Researcher: The target is a histidine kinase from Alphaproteobacteria.

Target sequence: MPLILLADDDDILADLVRFRLESEGHRLIVASDGAQAVELAREHRPDLIILDSMMPILTGPEALRRIREDAETAGIPVVMLTSRKGEDDVVSALKLGANEYITKPFRPQELAARVESVLRQSGKGGNAA

Starting binder: SNNSPAAREVRRTMEKAMAAIREYWFKHDEDAPKVKELLSAIKREIKKAIASGNDEKLRAFKELLKKLIVMMRKGGPFDEELWEEYERIARMN

Co-folded model of the target and the binder:
Amino acid sequence: MPLILLADDDDILADLVRFRLESEGHRLIVASDGAQAVELAREHRPDLIILDSMMPILTGPEALRRIREDAETAGIPVVMLTSRKGEDDVVSALKLGANEYITKPFRPQELAARVESVLRQSGKGGNAA
Amino acid sequence: SNNSPAAREVRRTMEKAMAAIREYWFKHDEDAPKVKELLSAIKREIKKAIASGNDEKLRAFKELLKKLIVMMRKGGPFDEELWEEYERIARMN
């Protein structure tokens, strides 16, 4: 059962994403800021991290940089959530090694499909790896 | 206080709205973001009204939440008049 770290300070969106992904057989842990995201990534070594680009304490790109700099978490796939006005955020995330991105607002099916695709590419989907 | 009857009732209604939006978000891809944005806006205003003890505003937002819950449970398209009502209530003192 894949473990997913979701970092987003929008508690309603976080609840909705958790509800959807848990219904598909994933386990979720939630961080409400970028510093907590880095801390939880190190502690739990999740199979996937979903990072909102705009968070207090550390932004998503700043958290991503920290994750990639630490050998223990550097290999974890990362999906960034960006705004439609965040074209610079997309470029920065890709330069820092994000695996995928999703533009907010997003449809629930878009998130679920992208998560499953990234997990499958990393060999973590369905406990077969 | 943040424990007034109005505060307790609006919190309970917000819980119902959260349950409704989970189902709506699952089923209504296109309008789900608009409903989520309105619900987020309402939640922010409720938090402020609780902090200031504004029970009249809390009751008004409770009624708006009930309308939003009905819309979500019926599965209908997002009703822009709900934003207009939100704005009227947000301007109350």

Modeller: All structures and binding effects here are computed predictions, not measurements.

Researcher: The first candidate is Asp29→Glu, in a binder loop where the aspartate rests against the target's Arg107 and Gln109. How does it affect the bound state?

Modeller: The bound state is predicted to be destabilised, so the start remains the working design. Glutamate forms a salt bridge with target Arg20 and touches Pro108 and Gln109, but leaves Arg107. The new bridge apparently does not make up for that shift.

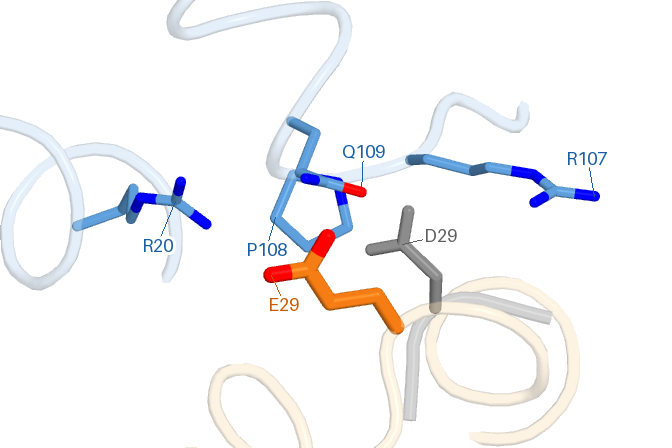
Asp29→Glu, with the old side chain gray, the new one orange, and target Arg20, Arg107, Pro108 and Gln109 blue. These views use one predicted model apiece and draw its polar contacts as dashes; the discussion ignores those that don't recur across predictions.

Researcher: Ser40, on the binder's second helix, only grazes target Asp10 and Ile12. Does Ser40→Asn bind more tightly or more loosely?

Modeller: Far more loosely, by prediction. The candidate has no reliable bound pose, and the serine's faint contacts do not explain so large a loss.

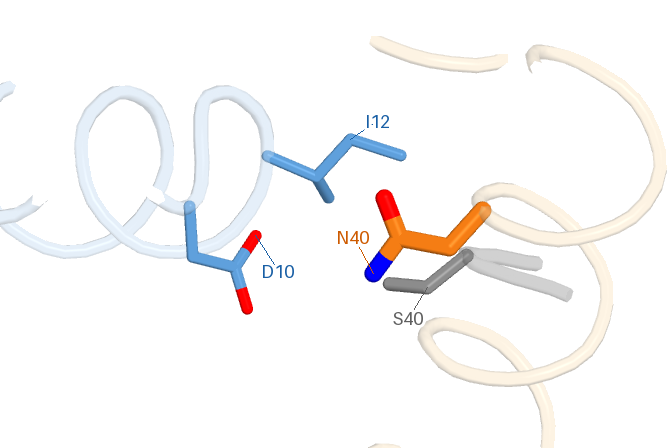
Ser40→Asn beside target Asp10 and Ile12.

Researcher: Arg22, on the binder's first helix, makes a salt bridge with target Asp15 and lies against Phe19. With Arg22→Glu, would binding get stronger?

Modeller: No, it is expected to weaken sharply, and the binder cannot be placed with confidence. A negative charge facing Asp15 probably turns attraction into repulsion.

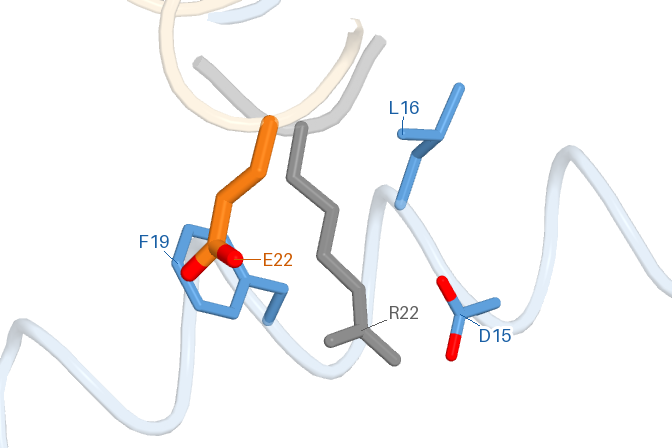
Arg22→Glu laid onto the earlier design's pose, with target Asp15, Leu16 and Phe19.

Researcher: Binder Lys36, on the second helix, pairs with target Asp10 and touches Ile12, Leu13 and Leu16. Does Lys36→Arg raise, lower or preserve binding?

Modeller: It greatly lowers predicted binding, leaving no dependable pose. The charge is retained, so the trouble may be fitting arginine's broader head against this largely hydrophobic patch.

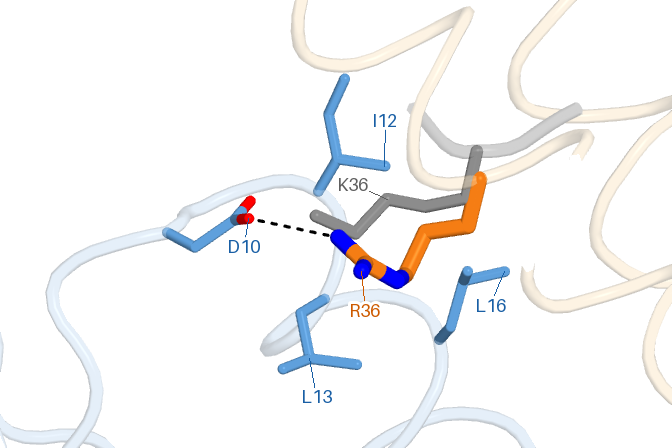
Lys36→Arg with target Asp10, Ile12, Leu13 and Leu16.

Researcher: Is Lys36→Ser, replacing that same lysine with something short, likely to hurt the interaction?

Modeller: No, it is predicted to help, and this becomes the working design. Ser36 only brushes target Leu16, and binder Met18 loses contact with target Asp15. However, binder Pro33 now meets target Phe106, and binder Ser40 hydrogen-bonds to target Asp10. Removing bulk may let the helix settle better, outweighing the lost salt bridge.

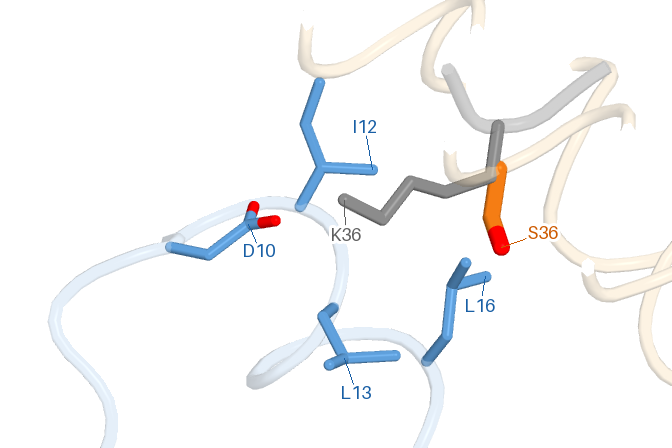
Lys36→Ser with target Asp10, Ile12, Leu13 and Leu16.

Researcher: Pro33, early in the binder's second helix, now sits against the target loop at Pro105, Phe106 and Arg107. What does Pro33→Trp do to the bound state?

Modeller: It strongly destabilises the modelled complex. Tryptophan touches target Leu13, Lys104, Pro105 and Phe106, but not Arg107. Binder Asp29 also loses its packing and backbone hydrogen bond with target Gln109, and binder Phe26 leaves target Ser23. The large ring seems to push its neighbours out of position.

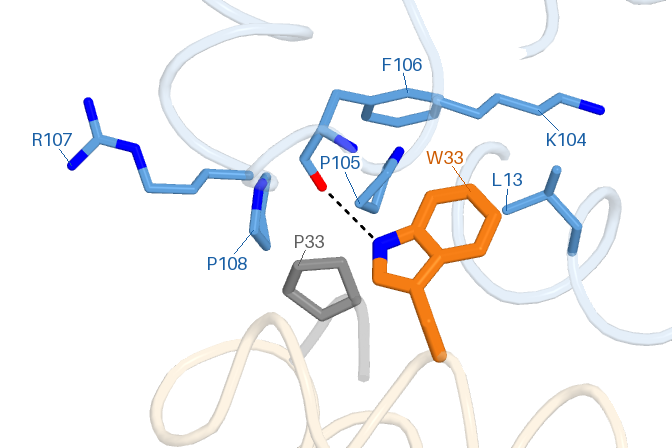
Pro33→Trp with target Leu13 and the stretch from Lys104 to Pro108.

Researcher: Does Pro33→Ala, a smaller replacement against that loop, weaken or strengthen binding?

Modeller: It weakens computed binding severely. Alanine reaches only target Pro105. Since both a larger and a smaller residue fare badly, proline probably supplies a particular shape, and perhaps useful backbone rigidity.

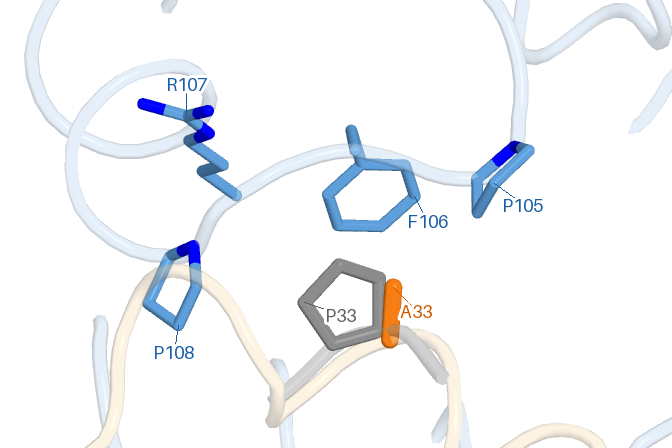
Pro33→Ala facing target Pro105, Phe106, Arg107 and Pro108.

Researcher: In the working design, binder Ser40 hydrogen-bonds to target Asp10. Is the Ser40→Tyr candidate tighter or looser?

Modeller: Neither; it is predicted to bind about as well, and serine stays. Tyrosine lies against target Asp10 and Ile12, so added packing may offset the missing hydrogen bond.

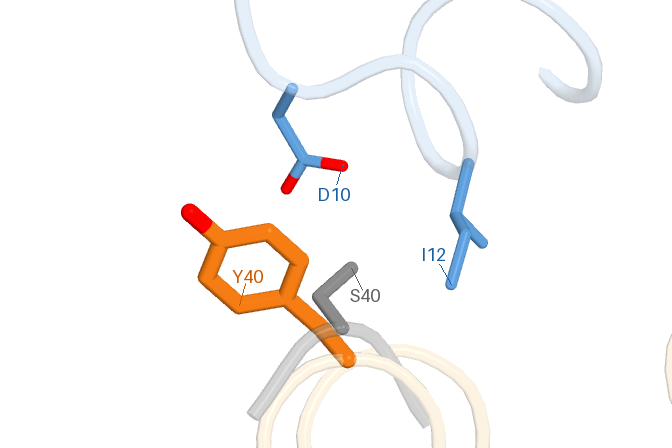
Ser40→Tyr beside target Asp10 and Ile12.

Researcher: If the binder carried Ser40→Lys in place of that hydrogen-bonding serine, would binding get stronger?

Modeller: No, predicted binding stays about the same, and the edit is not kept. Lysine forms a salt bridge with target Asp10, apparently an even trade. The earlier asparagine had binder Lys36 as a neighbour, so it is not directly comparable.

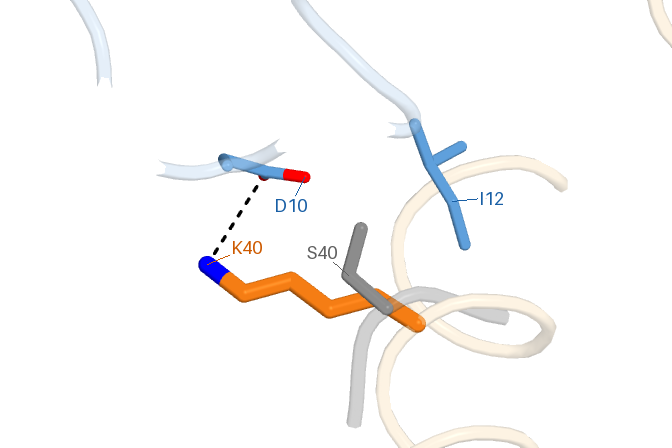
Ser40→Lys beside target Asp10 and Ile12.

Researcher: Further along the second helix, binder Lys43 bridges to target Asp11 and touches Ile12. Does Lys43→Asn raise, lower or preserve binding?

Modeller: It raises predicted binding and joins Ser36 in the working design. Asparagine keeps the Ile12 contact, while binder Lys47 takes over the bridge to Asp11 and binder Met18 regains target Asp15. Lys47, a helical turn away, may be the better placed partner for that charge.

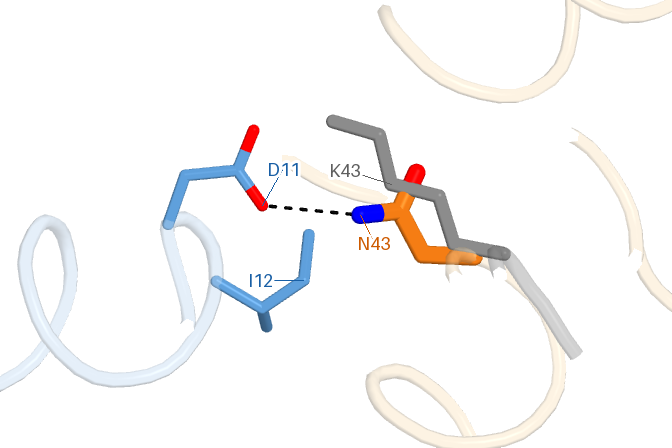
Lys43→Asn near target Asp11 and Ile12.

Researcher: Binder Ile21, on the first helix, leans on target Leu16. Is Ile21→Ala likely to hurt?

Modeller: No, it is expected to help, and it is carried forward too. Alanine hardly reaches Leu16, but binder Met18 now contacts that leucine, and binder Trp25 gains target Leu13. Trimming one hydrophobic side chain plausibly lets its neighbours fit the target helix more closely.

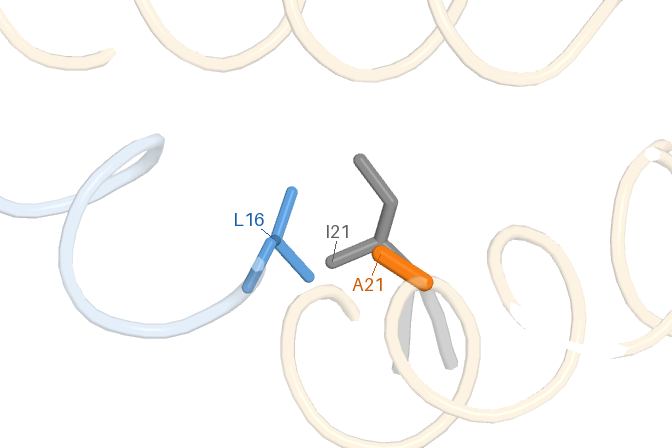
Ile21→Ala opposite target Leu16.

Researcher: Binder Lys47, on the second helix, holds the salt bridge to target Asp11. Does Lys47→Arg weaken or strengthen binding?

Modeller: Neither; the prediction is steady, so lysine stays. Arginine makes the same bridge, suggesting that charge matters more here than shape.

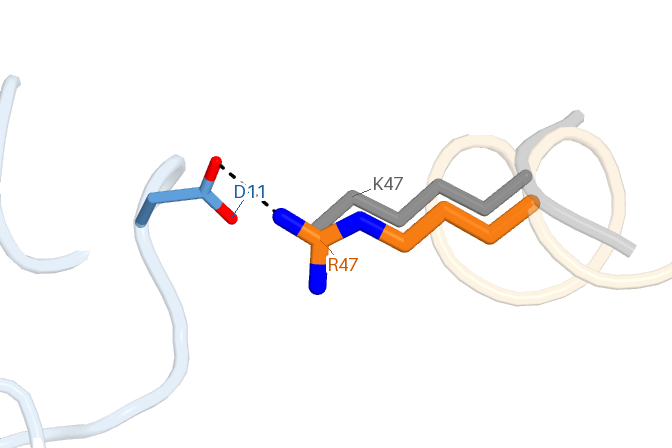
Lys47→Arg near target Asp11.

Researcher: Binder Asp29 now packs against target Arg107 and Gln109, with a salt bridge to the former and a hydrogen bond to the latter's backbone. How does Asp29→Gly affect the bound state?

Modeller: The modelled bound state is destabilised. Glycine only skims target Arg107, Pro108 and Gln109. Losing both polar links is the likely cause, and the binder loop may also become more flexible.

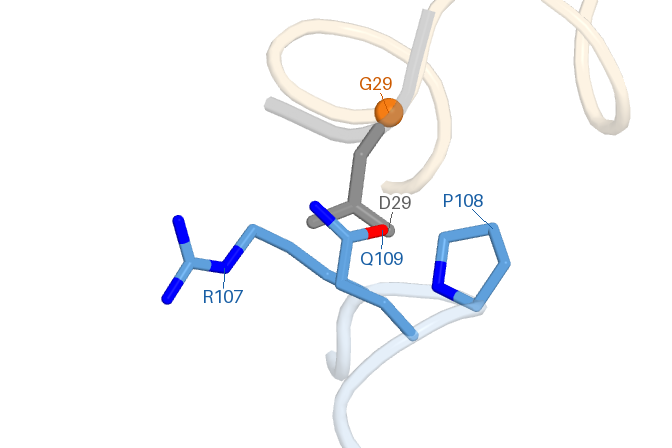
Asp29→Gly with target Arg107, Pro108 and Gln109.

Researcher: Asp29→Thr puts a short, neutral polar residue at that Arg107 and Gln109 contact. Does it bind more tightly or more loosely than the working design?

Modeller: More loosely, in the prediction. Threonine touches target Pro108 and hydrogen-bonds to Gln109, but the Arg107 bridge is gone, and binder Trp25 loses target Leu13. A hydrogen bond alone seems insufficient.

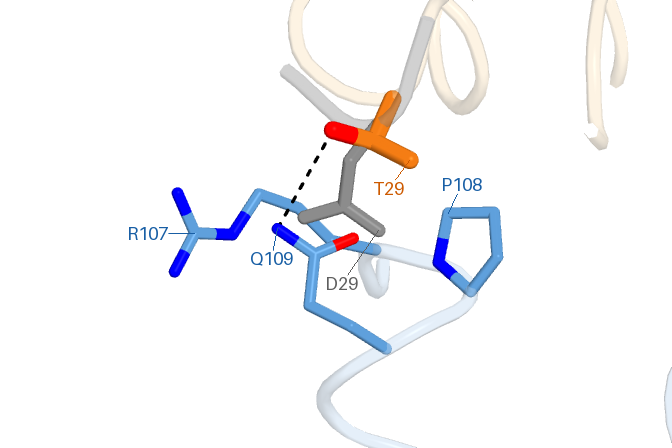
Asp29→Thr with target Arg107, Pro108 and Gln109.

Researcher: Would binding get stronger with Asp29→Phe, exchanging the same aspartate for an aromatic ring?

Modeller: No, it is predicted to weaken greatly. Phenylalanine contacts only target Gln109, and binder Trp25 again parts from target Leu13. The ring cannot replace either polar link and is probably too bulky here.

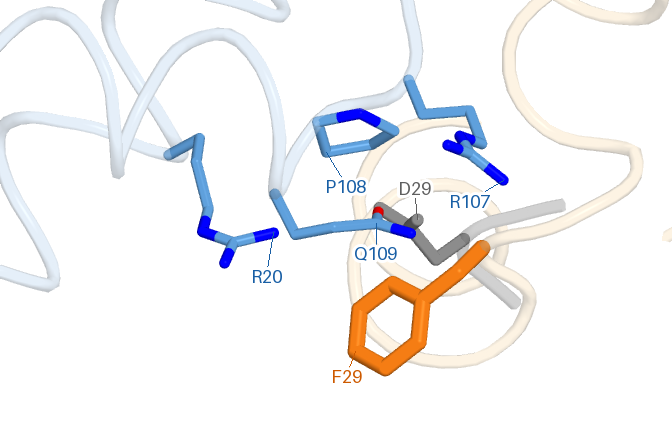
Asp29→Phe with target Arg20, Arg107, Pro108 and Gln109.

Researcher: Asp29→Leu keeps the aspartate's branched shape without its charge. Does it raise, lower or preserve binding?

Modeller: It lowers computed binding by a wide margin. Leucine makes no lasting contact with the target, which suggests that aspartate is held there by its carboxylate more than by its shape.

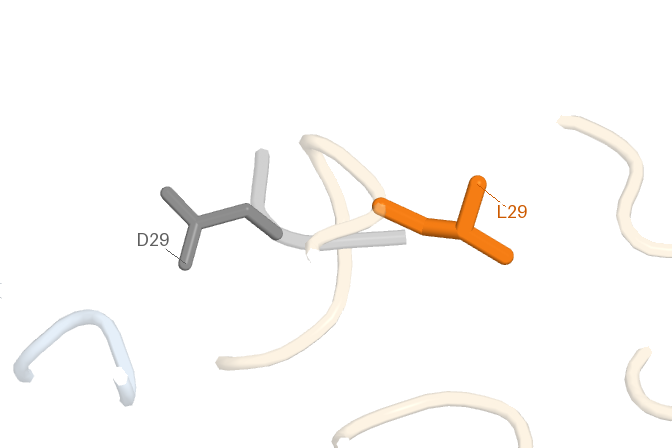
Asp29→Leu, with the old binder laid onto the new pose and no target residue near enough to draw.

Researcher: Is Asp29→Tyr, which replaces that carboxylate with a hydroxyl-bearing ring, likely to hurt?

Modeller: Yes, the predicted harm is large, and aspartate stays. Tyrosine touches only target Gln109. Binder Glu30 picks up a salt bridge to target Arg107, but that apparently cannot stand in for the aspartate's paired links.

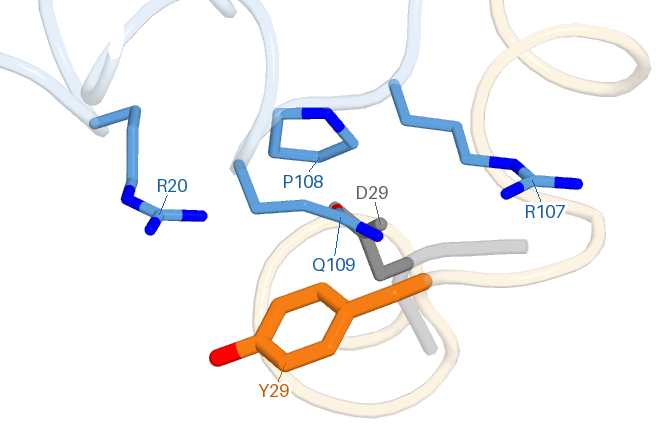
Asp29→Tyr with target Arg20, Arg107, Pro108 and Gln109.

Researcher: Binder Arg22 bridges to target Asp15 and now rests on Leu16 and Phe19. Does Arg22→Lys weaken or strengthen binding?

Modeller: Neither; modelled binding holds about level, and arginine stays. Lysine loses the Leu16 contact but keeps Asp15 and Phe19. Together with the glutamate result, this points to positive charge as the main requirement.

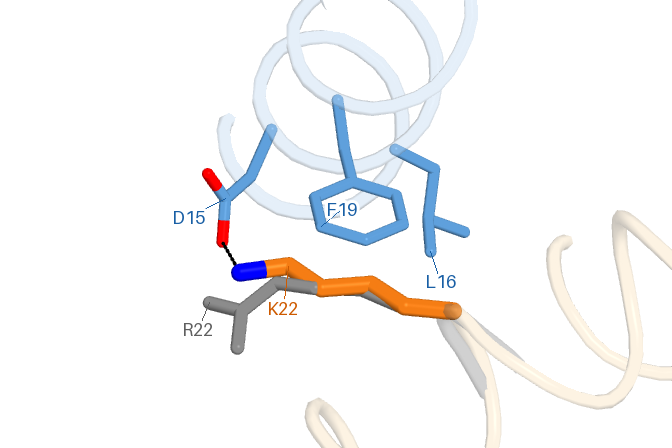
Arg22→Lys with target Asp15, Leu16 and Phe19.

Researcher: Which design ranks best overall?

Modeller: The one carrying Ile21→Ala/Lys36→Ser/Lys43→Asn. It is predicted to bind far better than the start, with a confidently modelled interface.

Its sequence: SNNSPAAREVRRTMEKAMAAAREYWFKHDEDAPKVSELLSAINREIKKAIASGNDEKLRAFKELLKKLIVMMRKGGPFDEELWEEYERIARMN

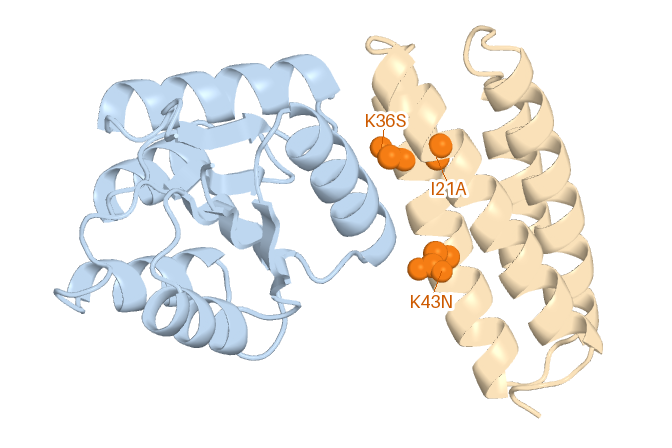
The whole final complex, with the target pale blue, the binder pale orange and the side chains that differ from the start as orange spheres.

Researcher: What does this target want from a binder?

Modeller: The predictions favor a hydrophobic centre bordered by matched charges. Binder Trp25 spans target Leu13, Leu16, Val17, Arg20, Phe106 and Pro108, while binder Met18 and Leu39 cover target Ile12, though no candidate tests these three directly. Positive residues at binder positions 22 and 47 pair with target Asp15 and Asp11, and either lysine or arginine serves.

The target stretch from Pro105 to Gln109 appears more selective, preferring the binder's proline at 33 and aspartate at 29 over every replacement tried. Shorter side chains are favored at binder positions 21, 36 and 43, probably because they let neighbours engage. With Ser36 present, position 40 accepts serine, tyrosine or lysine.

In the binder, the predictions argue against negative charge at 22, long basic residues at 36, replacing Asp29 or Pro33, and asparagine at 40, at least alongside Lys36.